# Redesigning a minibinder against a Sulfitobacter DUF995 protein

The target is a DUF995 domain-containing protein from an unclassified Sulfitobacter, possibly just one domain of it.

Target sequence: MSSDFTATNGPCGPTAPTSRARRVASILAVCLAISACESTTDQTPILADTMKPAPETLLRMFANRTEGWNRGSGSYYGADGTWRAVNTTEQSLGLGRWYVTTQSKLCTESIWRWRQDFGTETGEKTTSCRYFRKDADGQLWSTSESADGPWYPFNKDRLSRGNQISSEFTRLARYLEIAKTP

Starting binder: MSKEEILKEIDEKIQEAIEELKEISESDIEKRFKVAKKLIESFTEEQKEVLKEFLERDDAKAYEIGGGLELVVDKEENDVEFILKYKLEEE

Predicted structure:
């Protein structure tokens, strides 16, 4: 796994569906994607030389965008505050909302649903946030652990305009037999 | 000061922000966040403690003040914050 496009900027929010029942079998490197918070090529910025981006910058950057994680998987940030996600490897979907705080955090409140042996499971609602900083060169950095890091370069190229997961979300919703969507 | 009196003071500050938001275009995200930040900074520590307690009640709802702003408890920071659910004009 040698990509410097690494998913360090990917969905670091552990809103990905790994309920207890879905133990990490280490589909190996998925780990890499999940732990977009991980270690390749890490250049942690010196926090004193960074600043928080304006919250409205984050809002505009994510609104009506799909953030890709890997092929077919990703999350959609609706301009109305809705949030949807699909994980095609786990065959799960996420539903919730997203928002930005005055401290330049991007947060998602979501539940996840997946198939188990005897039906569809629904996880508990969780909130996952990313902090953002901008360095002197204008490069954005994000972290999902705490305001202290670890920090990873944020890759804007993973954001695409529009709902790029709509078809797959519909397929998964049918596969999971969700009687209605939230 | 009683919790009820503190909540009343909080509500008065919120109402002032609501009036301020009426004068701001819905598309002016920067000014709306500025109002939210100013409001948060105006709360005393005592007001924040009462507000957190109020917002964490089982029967409490998110407290919307208009302009897409909701007041919530940021559980990670154990503090109150505003979130912005903003409907951007898309073409």
């Amino acid at each position: 796994m040698s990509s410097d496009f690494t998913a360090t900027n990917g969905p670091c929010g552990p809103t990905a569906p790994t309920s207890r029942a879905r133990r990490v079998a280490s589909i190996l490197a998925v780990c890499l994607a999940i732990s977009a918070c991980e270690s390749t090529t890490d250049q942690t910025p010196i926090l004193a030389d960074t600043m928080k981006p304006a919250p409205e910058t984050l809002l505009r950057m994510f609104a009506n965008r799909t953030e890709g994680w890997n092929r077919g998987s990703g999350s959609y940030y609706g301009a109305d505050g809705t949030w949807r996600a699909v994980n095609t490897t786990e065959q799960s979907l996420g539903l919730g909302r997203w928002y930005v705080t005055t401290q330049s955090k991007l947060c998602t409140e979501s539940i996840w649903r997946w198939r188990q042996d005897f039906g569809t499971e629904t996880g508990e609602k969780t909130t996952s946030c990313r902090y953002f900083r901008k360095d002197a060169d204008g490069q954005l950095w994000s972290t999902s652990e705490s305001a202290d890091g670890p920090w990873y370069p944020f890759n804007k190229d993973r954001l695409s305009r529009g709902n790029q997961i709509s078809s797959e979300f519909t397929r998964l919703a049918r596969y999971l037999e969700i009687a209605k969507t939230p | 000061m009683s919790k009820e009196e503190i909540l009343k003071e909080i509500d008065e500050k919120i109402q002032e922000a609501i009036e301020e938001l009426k004068e701001i275009s819905e598309s002016d995200i920067e000014k709306r966040f500025k109002v939210a930040k100013k409001l948060i900074e105006s709360f005393t520590e005592e007001q924040k403690e009462v507000l957190k307690e109020f917002l964490e009640r089982d029967d409490a709802k998110a407290y919307e003040i208009g302009g897409g702003l909701e007041l919530v408890v940021d559980k990670e920071e154990n503090d109150v914050e505003f979130i912005l659910k903003y409907k951007l004009e898309e073409e």

All structures and outcomes here are computed, with each change judged from a predicted interface and nothing measured.

## Phe33 to lysine, Glu81 to histidine, Ile83 to asparagine

The starting binder has no reliable placement on the target, and so no contacts to go by. What comes of giving it lysine in place of Phe33, histidine in place of Glu81 and asparagine in place of Ile83?

The variant ranks lower, and the starting design stays. The placement is still uncertain, so contacts cannot explain the drop.

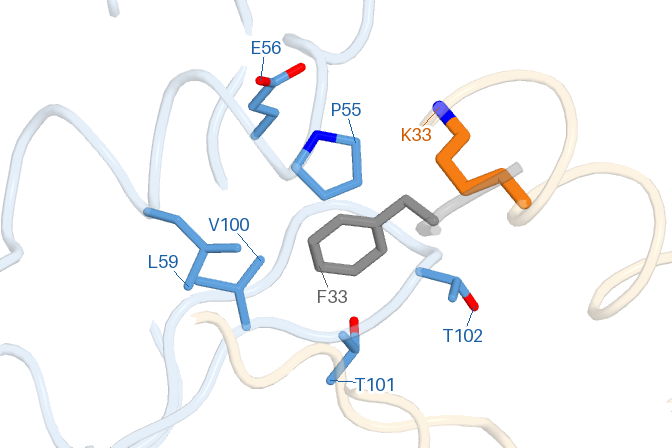
Lysine (orange) in place of the binder's Phe33 (gray), with target residues in blue, including Pro55, Leu59 and Thr102. Each close-up shows one of several predicted models, with close polar atoms joined by dashes; a bond that most other predictions lack is treated as absent in the text.

## Glu81 to aspartate

What about only aspartate in place of Glu81, on the third strand of the still unplaced binder?

This step is predicted to strengthen binding greatly and gives the best design so far. Asp81 packs against and hydrogen-bonds to the target's Thr101 and Thr102, and also bonds to the backbone of its Gln103. The charge is unchanged, so the likely advantage is length: one carbon shorter, the side chain holds its carboxylate where these donors can meet it.

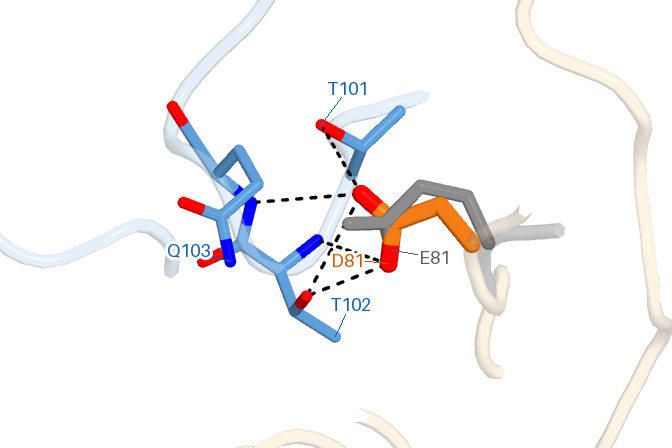
Aspartate in place of Glu81, with the target's Thr101, Thr102 and Gln103.

## Phe33 to methionine, Val73 to isoleucine, Asp79 to lysine

The binder's Phe33, on its second helix, now rests on the target's Pro55, Glu56, Leu59 and Thr102, while its strand residues Val73 and Asp79 make no lasting contact. How do methionine in place of Phe33, isoleucine in place of Val73 and lysine in place of Asp79 fare?

They rank far lower and are dropped. The binder no longer docks convincingly, which leaves no way to assign the blame.

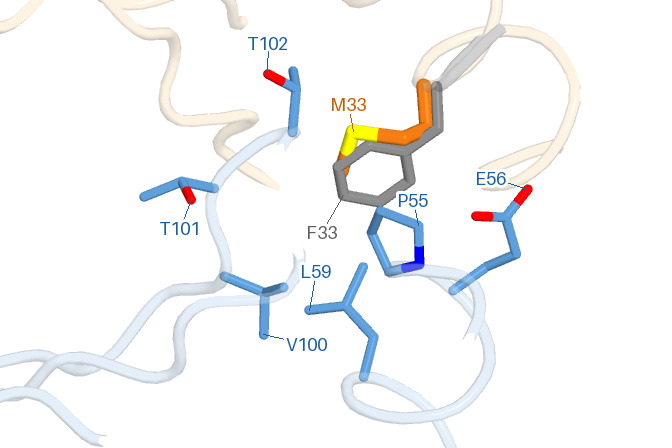
Methionine in place of Phe33, with the target's Pro55, Glu56, Leu59 and Thr102.

## Phe33 to methionine, Lys34 to glutamine, Tyr86 to isoleucine

Next to Phe33, the binder's Lys34 has no regular partner, and its loop residue Tyr86 leans on the target's Leu59. What follows from methionine in place of Phe33, glutamine in place of Lys34 and isoleucine in place of Tyr86?

The set is predicted to be very harmful and is not kept. The placement becomes uncertain again, perhaps because two aromatic contacts with the target's Leu59 change at once.

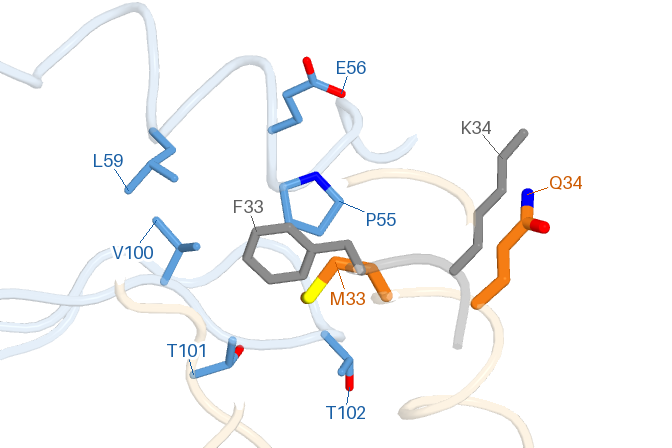
Methionine in place of Phe33 and glutamine in place of Lys34, with the target's Pro55, Glu56 and Leu59.

## Ile29 to arginine, Phe33 to methionine, Lys85 to arginine

The binder's Ile29, a helical turn from Phe33, lies against the target's Glu56, Leu59 and Arg60, and its loop residue Lys85 has no steady contact. Where do arginine in place of Ile29, methionine in place of Phe33 and arginine in place of Lys85 lead?

The variant underperforms in silico and is set aside. The binder shifts: Arg29 touches only the target's Leu59, while Met33 gains its Val100 and Thr101. Arg85 forms a salt bridge with the target's Glu109 but sits near its Arg97, where repulsion may offset the gain.

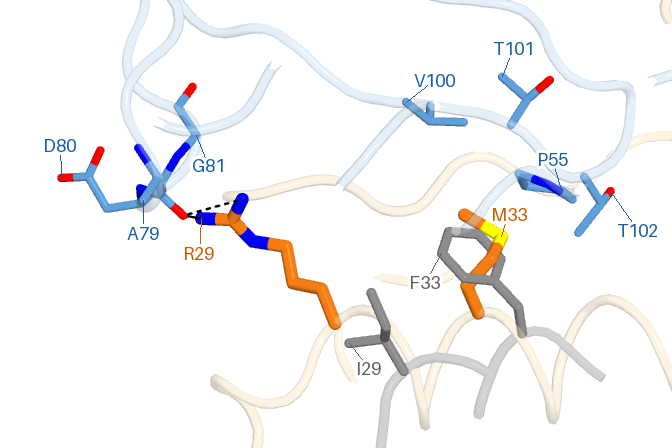
Methionine in place of Phe33 and arginine in place of Ile29, with target residues including Pro55, Asp80 and Val100.

## Glu70 to aspartate, Glu76 to glutamine, Glu91 to tyrosine

On the binder's second strand, Glu70 forms a salt bridge with the target's Arg97. Its loop residue Glu76 hydrogen-bonds to the target's Tyr131, and its terminal Glu91 only grazes the surface. What is the effect of aspartate in place of Glu70, glutamine in place of Glu76 and tyrosine in place of Glu91?

They are predicted to weaken binding sharply and are discarded. Gln76 bonds to the target's Lys105 and Tyr91 rests on its Arg60, but Asp70, probably too short, loses the salt bridge. Asp81 also loses its bond to the target's Gln103 backbone, and these losses may outweigh the gains.

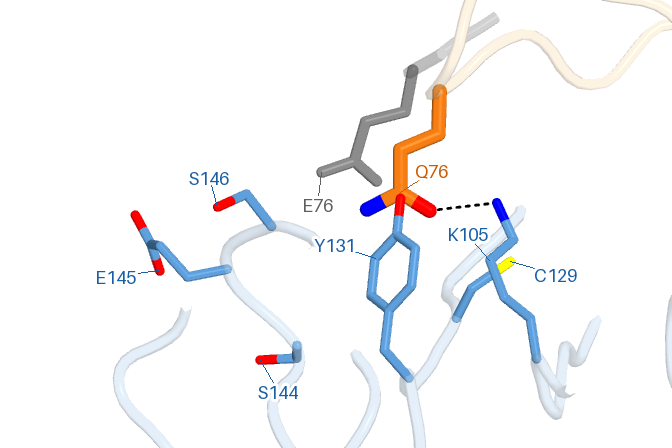
Glutamine in place of Glu76, with target residues including Lys105, Tyr131 and Ser146.

## Glu19 to serine, Lys31 to tyrosine, Thr44 to serine

The binder's helical Glu19 and Lys31 and its loop residue Thr44 make no lasting contact with the target. How does it respond to serine in place of Glu19, tyrosine in place of Lys31 and serine in place of Thr44?

It ranks lower, so the best design so far stands. The new side chains also stay clear of the target, yet Glu70 loses its salt bridge and Asp81 its bond to the target's Gln103 backbone. The effect seems indirect, and the contacts do not reveal its cause.

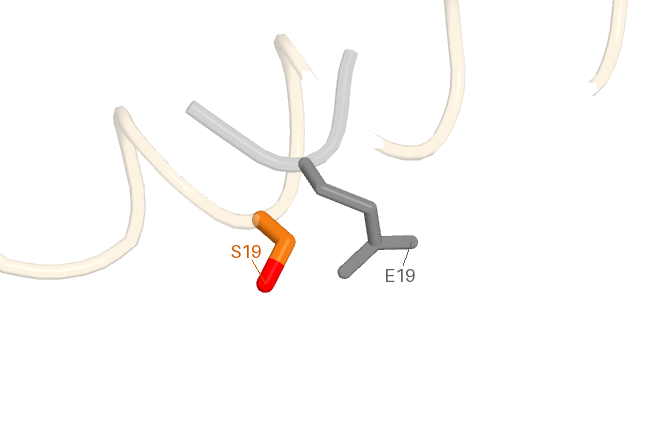
Serine in place of Glu19, with no target residue near enough to draw.

## Ile29 to arginine, Phe82 to isoleucine, Tyr86 to isoleucine

The binder's Ile29 and Tyr86 both touch the target's Leu59, while its strand residue Phe82 merely brushes the target's Val100 to Thr102. What happens with arginine in place of Ile29 and isoleucine in place of both Phe82 and Tyr86?

The combination outperforms in silico and becomes the best design so far. The binder shifts, and Arg29 lies against the target's Asp80, Gly81 and Trp98, bonding to the tryptophan's backbone. The main chain of Ile82 pairs with that of the target's Thr102, and the main chain of Ile86 bonds to the target's Arg97. Slimmer side chains may let the binder's strand settle closer. Arg29 and Ile86 each appeared in a poorer variant, so context probably matters.

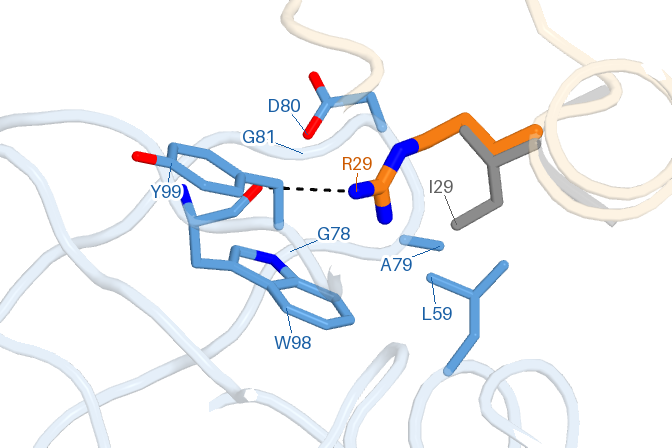
Arginine in place of Ile29, with the old binder laid onto the new pose and target residues including Asp80, Gly81 and Trp98.

## Arg29 to methionine, Ile40 to asparagine, Lys85 to valine

Besides Arg29 at the target's Trp98, the binder now has helical Ile40 on the target's Thr102, and Lys85 lying along its Arg97 and Tyr99 and bridging to its Glu109. What do methionine in place of Arg29, asparagine in place of Ile40 and valine in place of Lys85 do?

They are predicted to be about neutral and are not carried forward. Met29 rests on the target's Leu59, Asn40 hardly reaches the target and Val85 loses contact. The binder shifts and regains the salt bridge from Glu70 to the target's Arg97, which may compensate.

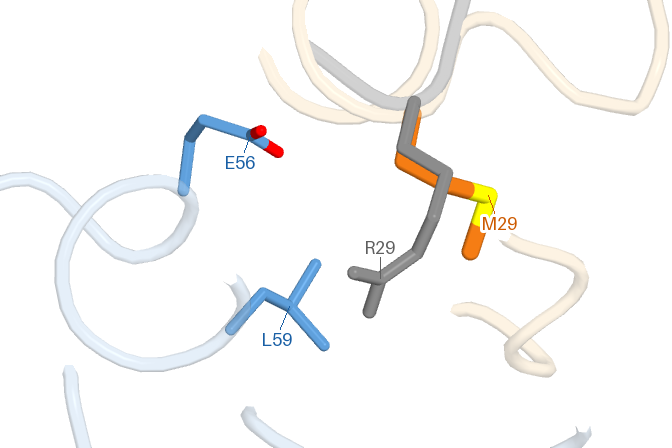
Methionine in place of Arg29, with the old binder laid onto the new pose and the target's Glu56 and Leu59.

## Phe33 to histidine, Glu76 to aspartate, Glu90 to methionine

The binder's Phe33 covers the target's Pro55, Glu56 and Val100 to Thr102. Its Glu76 touches the target's Tyr131, Ser146 and Ala147, and its Glu90 has no steady partner. How do histidine in place of Phe33, aspartate in place of Glu76 and methionine in place of Glu90 compare?

They are predicted to be strongly deleterious and are dropped. His33 and Asp76 only skim the target, and Met90 stays clear. Histidine is probably too polar for this largely nonpolar patch, and aspartate may lack the reach.

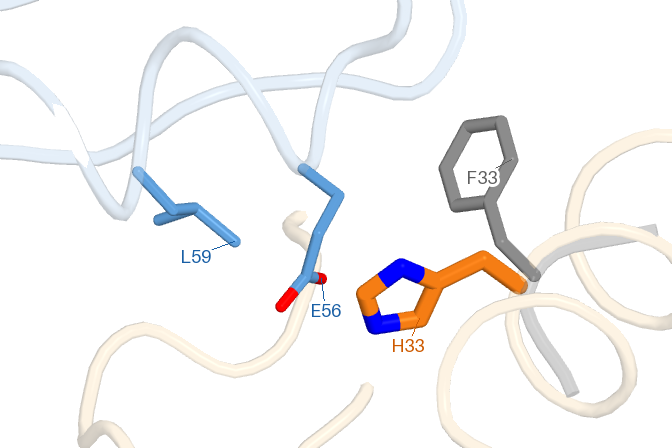
Histidine in place of Phe33, with the old binder laid onto the new pose and the target's Glu56 and Leu59.

## Phe33 to methionine, Lys37 to arginine, Ile83 to threonine

A turn along from Phe33, the binder's Lys37 forms a salt bridge with the target's Glu56, and its strand residue Ile83 sits on the target's Tyr99 and Thr101. What results from methionine in place of Phe33, arginine in place of Lys37 and threonine in place of Ile83?

The step is predicted to be beneficial and gives the new best design so far. Met33 spans the target's Pro55, Glu56, Leu59, Val100 and Thr101. Arg37 keeps the salt bridge and adds packing on the target's Pro55, while Thr83 retains the isoleucine's partners. Flexible methionine may suit the shifted pose, though it appeared in poorer variants earlier and none of these replacements can be credited alone.

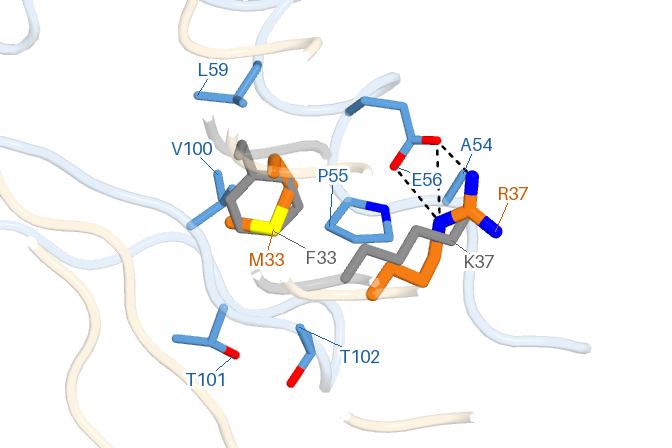
Methionine in place of Phe33 and arginine in place of Lys37, with target residues including Pro55, Glu56 and Leu59.

## Arg29 to glutamine, Ile40 to threonine, Asp81 to alanine

The binder's Arg29 now lies on the target's Leu59 and Trp98, and Ile40 on its Thr102. Asp81 hydrogen-bonds along the target's Thr101 to Gln103 and bridges to its Lys105. What of glutamine in place of Arg29, threonine in place of Ile40 and alanine in place of Asp81?

The variant underperforms in silico and is not kept. Thr40 preserves its contact, but Gln29 and Ala81 scarcely meet the target. Alanine's side chain cannot make aspartate's polar bonds, which likely explains part of the drop.

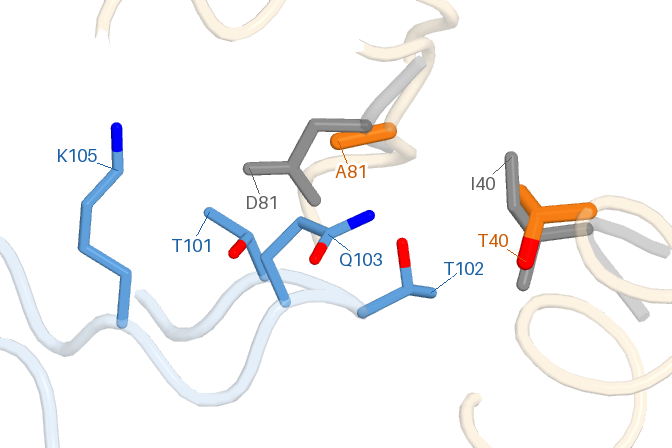
Alanine in place of Asp81 and threonine in place of Ile40, with the target's Thr101, Thr102, Gln103 and Lys105.

## Arg29 to glutamate

With the binder's Arg29 resting on the target's Leu59 and Trp98, what does glutamate in place of Arg29 do alone?

It ranks far lower and is discarded. Glu29 loses the tryptophan and just grazes the leucine. It probably offers too little nonpolar surface, and the target's nearby Asp80 may repel it.

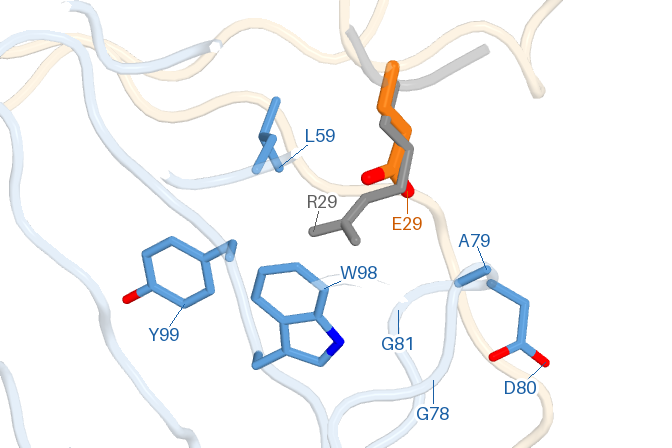
Glutamate in place of Arg29, with target residues including Leu59, Asp80 and Trp98.

## Met33 to glutamate, Ile40 to phenylalanine, Thr83 to isoleucine

The binder's Met33 covers the patch around the target's Leu59 and Val100, Ile40 touches its Thr102, and Thr83 its Tyr99 and Thr101. How do glutamate in place of Met33, phenylalanine in place of Ile40 and isoleucine in place of Thr83 turn out?

They are predicted to be very harmful and are dropped. No dependable placement remains. Ile83 was tolerated earlier, so likelier causes are a negative charge buried beside the target's Glu56, or crowding by the binder's Phe40.

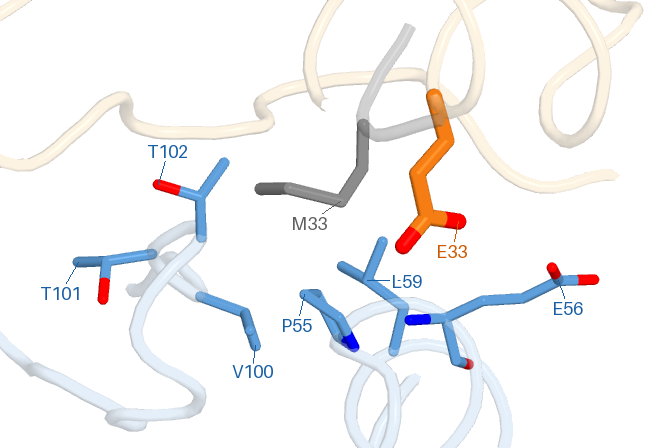
Glutamate in place of Met33, with target residues including Pro55, Glu56, Leu59 and Val100.

## Asp81 to tyrosine

The binder's Asp81 bonds to the target's Thr101, Thr102, Gln103 and Lys105. What happens with only tyrosine in place of Asp81?

The replacement is predicted to weaken binding, and aspartate stays. Tyr81 packs on the target's Thr101 and Gln103 without the hydrogen bonds or salt bridge, and the binder's Asp74 and Glu76 lose the target's Tyr131. Bulk apparently cannot stand in for those polar bonds.

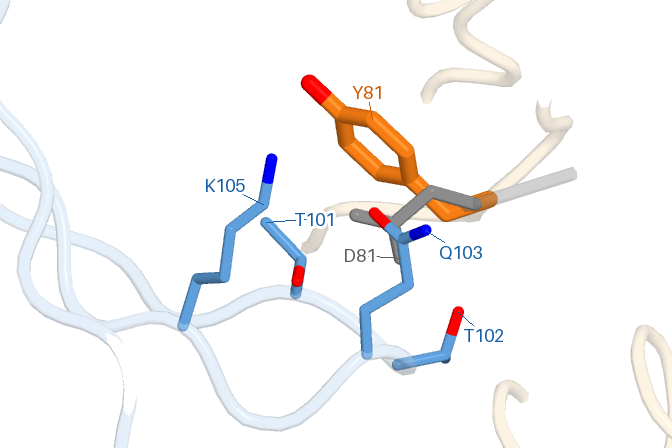
Tyrosine in place of Asp81, with the target's Thr101, Thr102, Gln103 and Lys105.

## The resulting design

The best design overall carries Arg29, Met33, Arg37, Asp81, Ile82, Thr83 and Ile86. It ranks far higher than the start, and its interface is predicted with confidence.

Final binder: MSKEEILKEIDEKIQEAIEELKEISESDREKRMKVARKLIESFTEEQKEVLKEFLERDDAKAYEIGGGLELVVDKEENDVDITLKIKLEEE

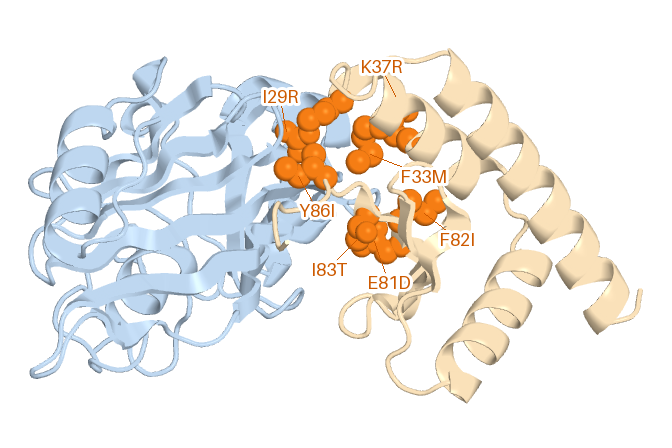
The whole final complex, with the target pale blue, the binder pale orange and side chains that differ from the start as orange spheres.

## What this target wants from a binder

Above all, the predictions favor aspartate at binder position 81, facing the target's Thr101 to Gln103 and Lys105. Glutamate and tyrosine each do worse there as single changes. Nearby, they favor branched, nonaromatic residues at binder positions 82, 83 and 86, with main-chain bonds to the target's Thr102 and Arg97, although these arrived only in combinations.

On the binder's second helix, the models favor a nonpolar residue at 33, methionine or phenylalanine depending on context, over the target's Pro55, Leu59 and Val100. Position 29 suits a side chain with ample hydrocarbon surface, such as arginine, against the target's Leu59 and Trp98. At the rim, the favored design pairs its Arg37, Glu30, Asp74, Glu77 and Lys85 with the target's Glu56, Arg60, Lys105, Lys52 and Glu109, respectively.

The predictions argue against glutamate at binder position 29 and against giving up Asp81. Less firmly, since other replacements came along, they disfavor polar or charged residues at 33 and changes to the binder's Glu76 beside the target's Tyr131.